# Fitting a helical minibinder to the ribonuclease P protein

How can a binder cover nonpolar surface that is surrounded by positive charge? On the bacterial ribonuclease P protein component, arginines and lysines border leucines and a phenylalanine, so shedding water from one kind of side chain risks depriving the other of its polar partners.

The target sequence is: MTPPEAGGTGSDAAPAGSPAASAHPAPEILRKRADFLRAAQARRQGTPGFLLQARRREAEGGIRVGFTCSKKVGNAVLRNRAKRRLRAIARAVLTVQGHAGWDYVLVGRPGATVERPYAALLADLERALRQIHGERG

The starting minibinder, 83 residues long, is: GAEAMVAEAWRLKGIAHTGYENGLTRAQFGAEELDRKIRSLIKKLKKLGDPVATQQAEDAYMIFLTIADWAKDDEEAAELANQ

In silico complex, binder last:
């Protein structure tokens, strides 16, 4: 004697894990100070090359990313160079390893953001994202 | 020790954060004093030779500097009010 089919509790779950992260479009750029301030109070992971801040939004949507470089990072030339390097690693890494619905902010460090090899910065971000999102090593 | 100094750096950053959220100017939340205190903690942590704790305090300092860059000074606020 078999009972009737149990009512669905979402038994047709979406595939385990999301589709490949490489399907994400380029991250939207954060512009509002309120969003940066919220990220500054959320999860954070320091790296040798920069500070990563990460915040899960309440609303759905894609990946968003912001970049800050204090005047202590250097003059305008150095700050622009630092931001270009942070934008480049964010574009390379977040489109693959970023999580939809999250805001990320990369905060430049005096010296390190400009001087550290690009490959090392890229590895920094990959590692920081694994730590933020709870992957076990 | 190092943990107490890191915690203090984050507390000092929190004063700036709350001040900014409440609309205070840099002078009103004491940005110059906060800057000096956080830098002093970082210097002490470097002397201890604890690179992890030093980086954690430097992270607080970078956030503090961002907030301080955003905040108005008292002279700008007073000049706008006089128009």
């Amino acid at each position: 004697m078999t009972p009737p089919e149990a009512g669905g509790t979402g038994s047709d779950a979406a595939p385990a894990g999301s589709p490949a992260a490489s399907a994400h479009p380029a991250p939207e750029i954060l512009r509002k100070r309120a969003d940066f301030l919220r990220a500054a109070q959320a999860r954070r992971q320091g790296t040798p090359g920069f500070l990563l801040q990460a915040r899960r939004r309440e609303a759905e949507g894609g990946i968003r990313v912001g970049f800050t470089c204090s005047k202590k990072v250097g003059n305008a030339v150095l700050r622009n160079r630092a931001k270009r390097r942070l934008r480049a690693i964010a574009r390379a890494v977040l489109t693959v390893q970023g999580h939809a619905g999250w805001d990320y902010v990369l905060v430049g460090r005096p010296g390190a953001t400009v001087e550290r090899p690009y490959a090392a910065l890229l590895a920094d971000l990959e590692r920081a994202l694994r730590q933020i999102h709870g992957e076990r090593g | 020790g190092a943990e107490a100094m890191v915690a203090e750096a984050w507390r000092l950053k929190g004063i700036a954060h709350t001040g900014y959220e409440n609309g205070l100017t840099r002078a009103q939340f004491g940005a110059e004093e906060l800057d000096r205190k956080i830098r002093s903690l970082i210097k002490k942590l470097k002397k201890l030779g604890d690179p992890v704790a030093t980086q954690q305090a430097e992270d607080a300092y970078m956030i503090f500097l961002t907030i301080a860059d955003w905040a108005k000074d008292d002279e700008e606020a007073a000049e706008l009010a006089n128009q």

All structures and outcomes here come from computational prediction, with nothing measured. Each round mutates the binder and compares it with the reference, the best design so far.

## Round 1: Asp69 to Ile

With Asp69 to Ile, predicted binding gets worse. On binder helix 3, the aspartate rests against target Ser70 and Lys71 and hydrogen-bonds to the latter's backbone. An isoleucine side chain cannot make that bond, a plausible cause, although the variant cannot be placed reliably.

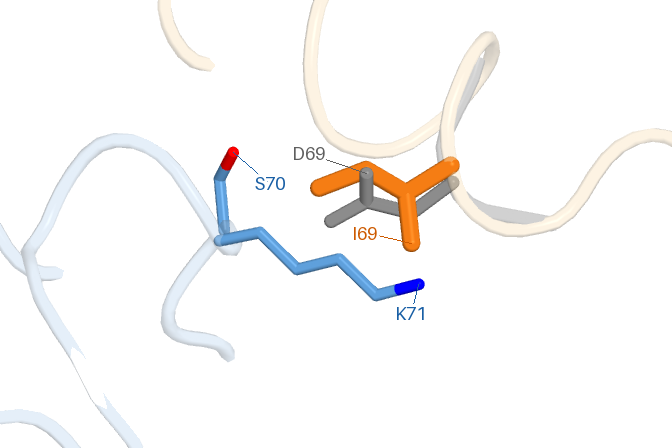
Asp69 (gray) to Ile (orange), overlaid on the earlier pose, with target Ser70 and Lys71 in blue. Throughout, dashed lines are the polar contacts of just the one model drawn; the text counts only contacts that most of the models share.

## Round 2: Thr66 to Val

When Thr66 to Val enters the reference, predicted binding improves. Both side chains contact target Thr68 from helix 3. Replacing a hydroxyl with a methyl preserves the shape and may make burial cheaper. Val66 is carried forward.

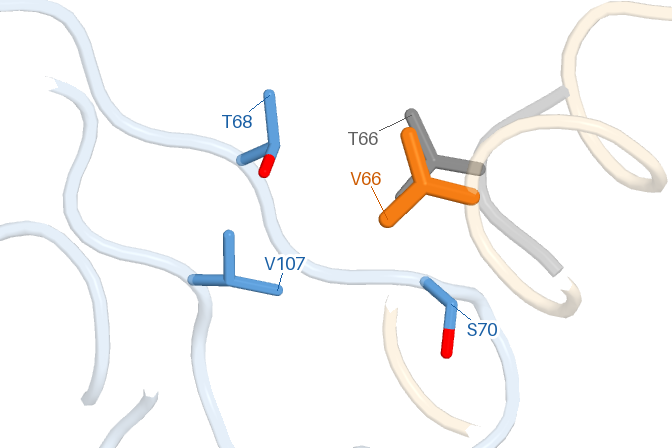
Thr66 to Val, with target Thr68, Ser70 and Val107.

## Round 3: Gln55 to Leu and Asp73 to Glu

Set against the reference, the variant with Gln55 to Leu and Asp73 to Glu is predicted to bind better. On helix 3, position 55 trades a hydrogen bond to the target's Thr47 backbone for contact with its Arg109. The longer Glu73 forms a salt bridge with target Arg33, which the aspartate lacked, and binder Asp74 joins in. Both mutations are kept, though this round cannot separate them.

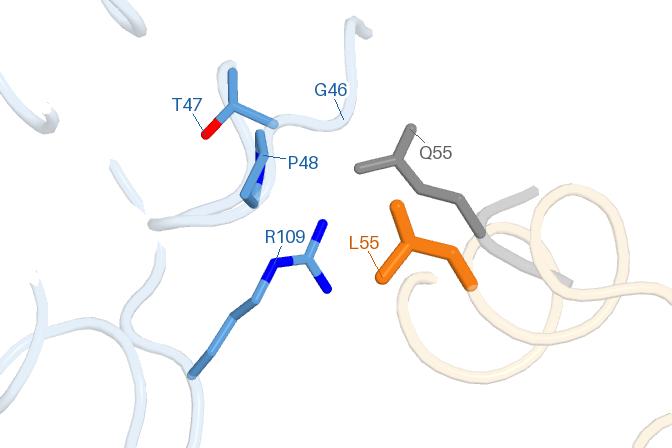
Gln55 to Leu, with target Gly46, Thr47, Pro48 and Arg109.

## Round 4: Glu73 to Tyr

Against the reference, Glu73 to Tyr loses heavily on predicted binding. Tyrosine still touches target Arg33 but cannot pair with its charge, and binder Tyr20 loses its hydrogen bond to that arginine. Contact alone seems a poor substitute, so Glu73 stays.

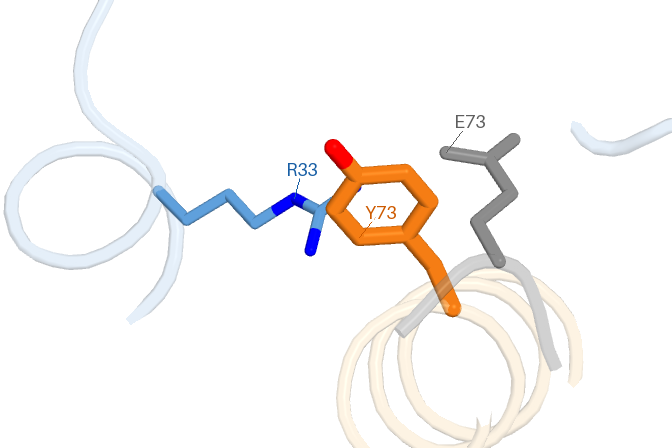
Glu73 to Tyr, with target Arg33.

## Round 5: His17 to Gln and Trp70 to Asn

With His17 to Gln and Trp70 to Asn, predicted binding gets far worse. In the reference, His17 on helix 1 meets target Leu37, Ala40 and Gln41, while Trp70 on helix 3 covers target Arg33, Phe36 and Leu37. Losing the large ring may be costly, but the variant's placement is uncertain and neither mutation can be singled out.

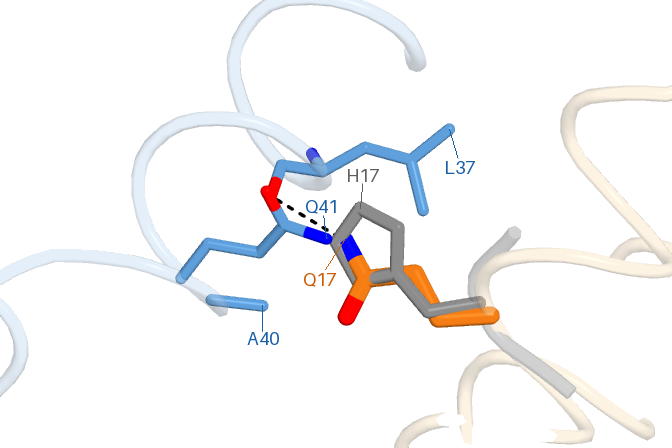
His17 to Gln, with target Leu37, Ala40 and Gln41.

## Round 6: Leu55 to Gln

When Leu55 to Gln is introduced, predicted binding improves greatly. Both residues lie against target Arg109, and a few contacts disappear elsewhere, so the contacts do not explain the gain. This new reference differs from that of round 2 only by Glu73, suggesting that glutamate drove the improvement in round 3.

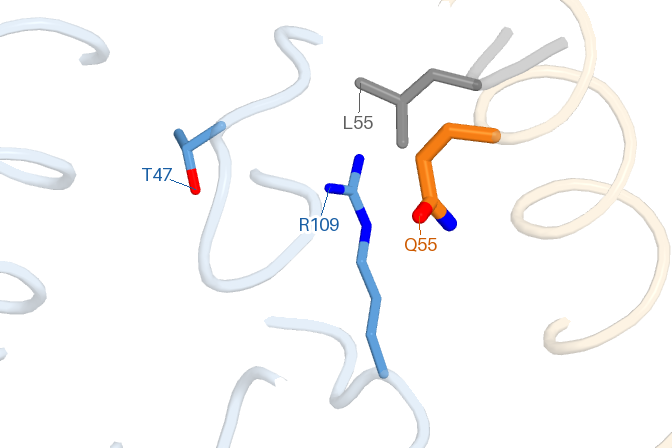
Leu55 to Gln, with target Thr47 and Arg109.

## Round 7: Ile63 to Val

The Ile63 to Val variant proves superior to the reference in modelled binding and replaces it. Either helix 3 residue only grazes target Ala40, Leu51 and Gln53. Binder Val66 regains contact with target Thr68, and binder Asp69 its bond to the target's Lys71 backbone, so the smaller residue may let the helix settle.

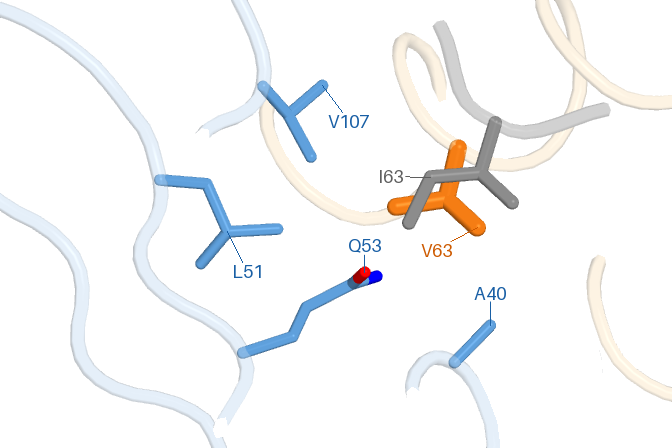
Ile63 to Val, with target Ala40, Leu51, Gln53 and Val107.

## Round 8: Asp59 to Val

Asp59 to Val is expected to lose badly to the reference on binding. This helix 3 aspartate lies against target Leu51 and forms a salt bridge with target Arg109. Removing its charge probably hurts, though the variant yields no dependable pose.

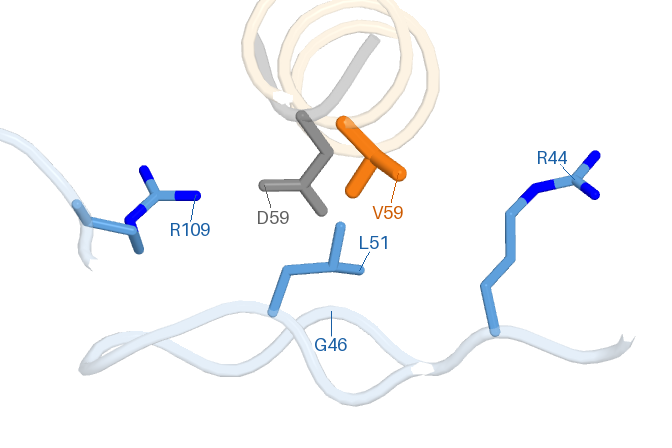
Asp59 to Val, with target Arg44, Gly46, Leu51 and Arg109.

## Round 9: Tyr20 to Phe

As for Tyr20 to Phe, predicted binding stays about where it was. The helix 1 ring still meets target Leu37, while the lost hydrogen bond to target Arg33 appears dispensable. The reference keeps tyrosine.

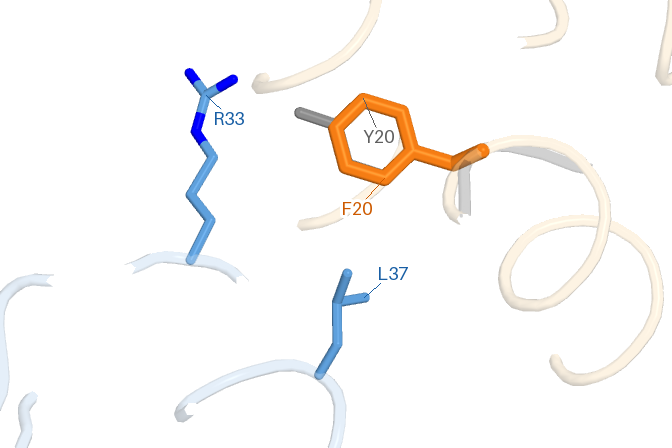
Tyr20 to Phe, with target Arg33 and Leu37.

## Round 10: Gln55 to Met

Introducing Gln55 to Met leaves predicted binding essentially unchanged. Methionine gives up a hydrogen bond to target Arg109 but still lies along it and reaches target Gly46, perhaps an even trade. The reference is unchanged.

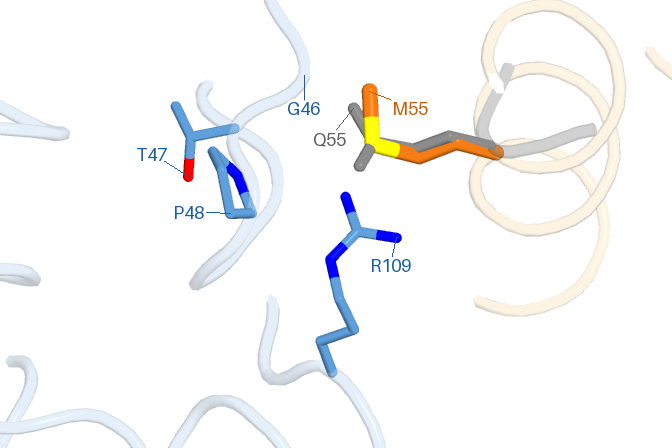
Gln55 to Met, with target Gly46, Thr47, Pro48 and Arg109.

## Round 11: Asp59 to Thr

Beside the reference, the Asp59 to Thr variant is far inferior in predicted binding. Threonine retains contact with target Leu51 but loses the salt bridge to target Arg109. Since valine also fares badly, negative charge seems to matter here, beyond simple polarity.

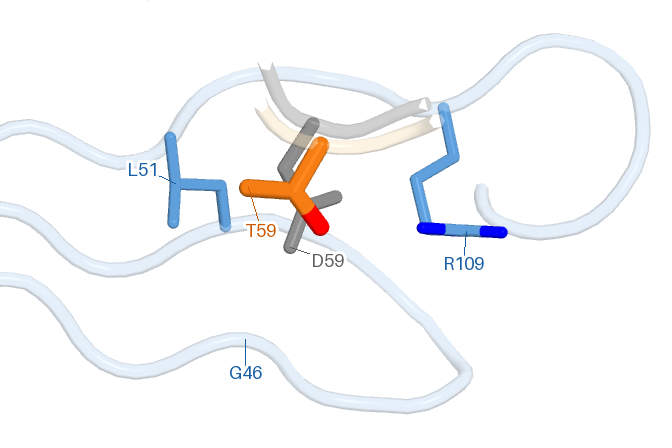
Asp59 to Thr, with target Gly46, Leu51 and Arg109.

## Round 12: Ile67 to Leu

Ile67 to Leu likely ties with the reference on computed binding. Both isomers only brush target Leu37 from helix 3, which may explain the tolerance, although binder His17 loses its bond to that leucine's backbone. Ile67 stays.

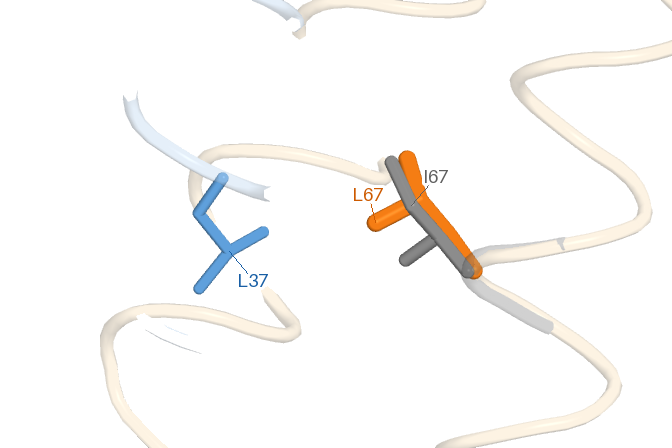
Ile67 to Leu, with target Leu37.

## Round 13: Asp69 to Leu and Glu73 to Gln

With Asp69 to Leu and Glu73 to Gln, predicted binding falls sharply. Leucine lets go of target Ser70 and Lys71, and glutamine offers target Arg33 a hydrogen bond in place of a salt bridge. Either loss could contribute, and both acids are retained.

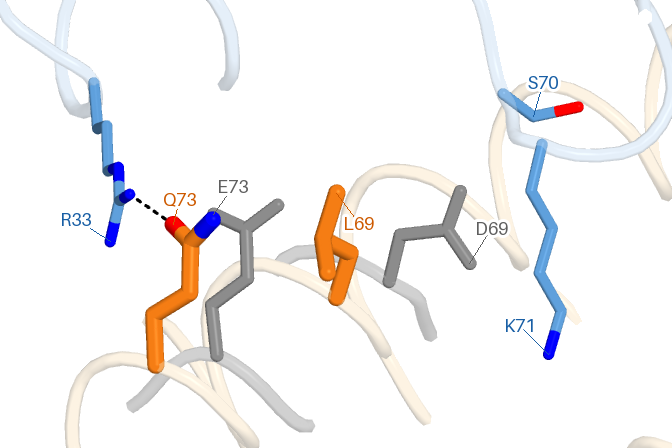
Asp69 to Leu and Glu73 to Gln, with target Arg33, Ser70 and Lys71.

## Round 14: Trp10 to Asp and Met62 to Leu

When Trp10 to Asp and Met62 to Leu are introduced, predicted binding hardly moves. On helix 1, position 10 switches from packing against target Arg44 to pairing with its charge. On helix 3, position 62 shifts from target Lys72 and Pro110 to target Val107. The effects may be small or may cancel, and neither mutation is kept.

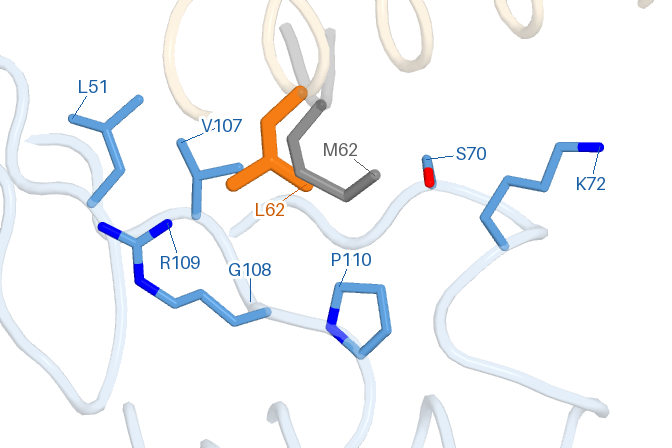
Met62 to Leu, with target residues including Lys72, Val107 and Pro110.

## Round 15: Trp70 to Phe

The Trp70 to Phe variant is practically indistinguishable from the reference in predicted binding. Phenylalanine loses target Leu37 but still covers target Arg33 and Phe36, so a smaller aromatic ring seems sufficient. Trp70 remains.

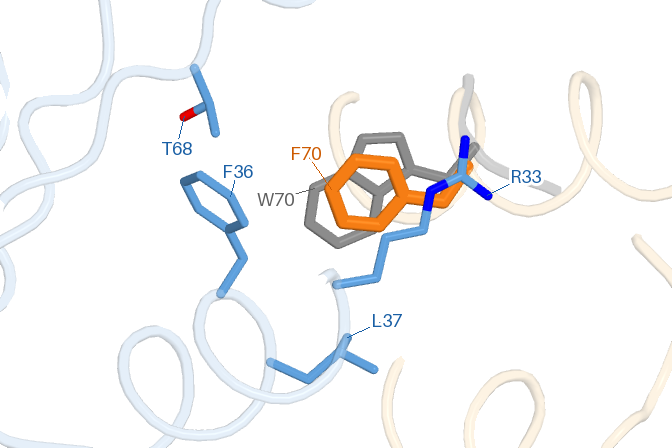
Trp70 to Phe, with target Arg33, Phe36, Leu37 and Thr68.

## Round 16: His17 to Val

Against the reference, His17 to Val is predicted to roughly tie on binding. Valine touches target Leu37 and Gln41 without histidine's bond to the Leu37 backbone. New contacts from binder Thr18 and Glu21 may compensate. Valine is not adopted.

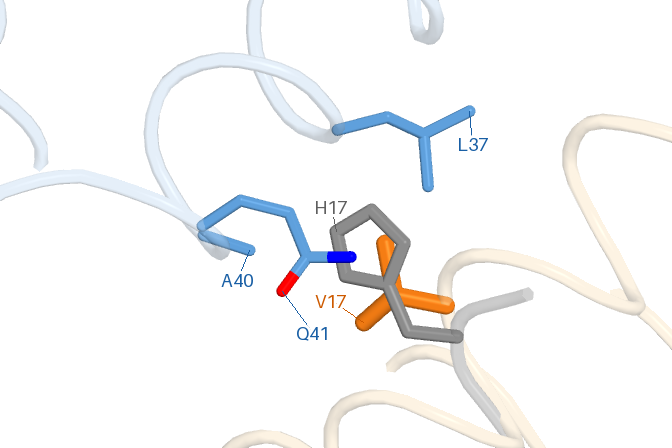
His17 to Val, with target Leu37, Ala40 and Gln41.

## Round 17: His17 to Asn, Gln55 to Met and Leu65 to Asn

With His17 to Asn, Gln55 to Met and Leu65 to Asn, predicted binding gets better. Asn17 touches only target Gln41, Met55 spreads across target Gly46, Thr47 and Arg109, and Asn65 on helix 3 keeps leucine's contact with target Lys72. Binder Met62 leaves that lysine for target Val107 and Arg109. Met55 alone ties in round 10 and the others are untested singly, so the credit goes to the set. All three are carried forward.

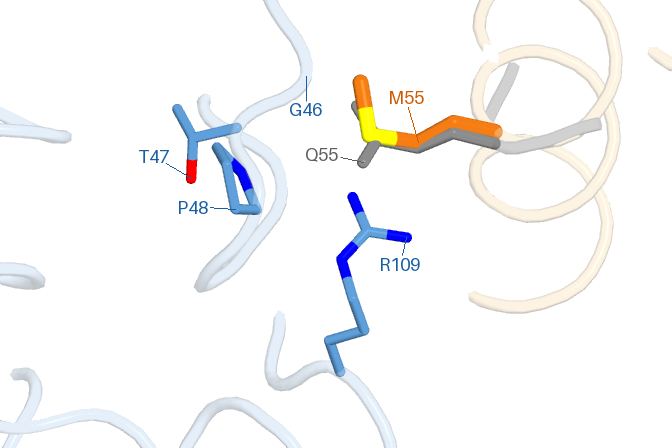
Gln55 to Met, with target Gly46, Thr47, Pro48 and Arg109.

## Round 18: Lys13 to Gln

Introducing Lys13 to Gln leaves predicted binding much the same. This helix 1 position exchanges a hydrogen bond to the target's Ala40 backbone for one to its Gln41, apparently of similar value. Lys13 stays.

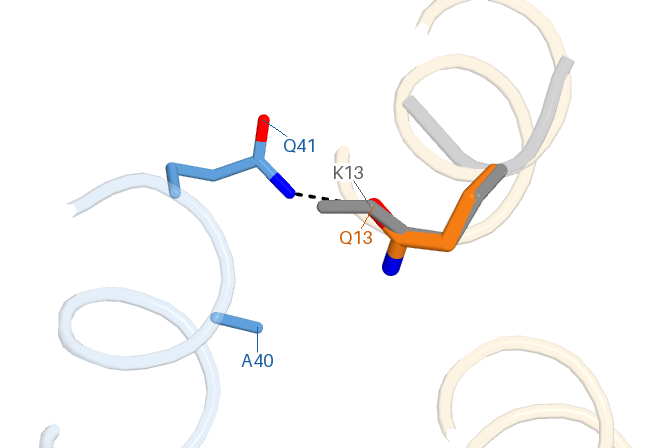
Lys13 to Gln, with target Ala40 and Gln41.

## What this target wants from a binder

The best design comes from round 17. It carries Asn17, Met55, Val63, Asn65, Val66 and Glu73, has a confidently modelled interface, and is predicted to bind far better than the start.

Its sequence is: GAEAMVAEAWRLKGIANTGYENGLTRAQFGAEELDRKIRSLIKKLKKLGDPVATMQAEDAYMVFNVIADWAKEDEEAAELANQ

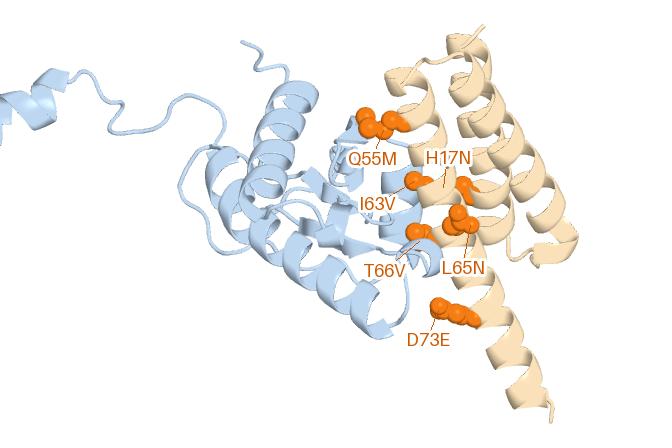
The final complex, with the target pale blue, the binder pale orange and side chains that differ from the start as orange spheres.

The predictions favor well-placed acids along binder helix 3: Asp59 for target Arg109, Asp69 for the target's Lys71 backbone, and Glu73 for target Arg33. Between them, they favor compact valines at 63 and 66, and accept either tryptophan or phenylalanine at 70 against target Phe36.

Binder position 55 suits glutamine or methionine, while leucine fares much worse than glutamine. Helix 1, facing target Leu37 and Gln41, appears more forgiving, with individual hydrogen bonds at 13, 17 and 20 replaceable. Above all, the predictions argue against exchanging the three acids for uncharged residues, even ones that still touch the target.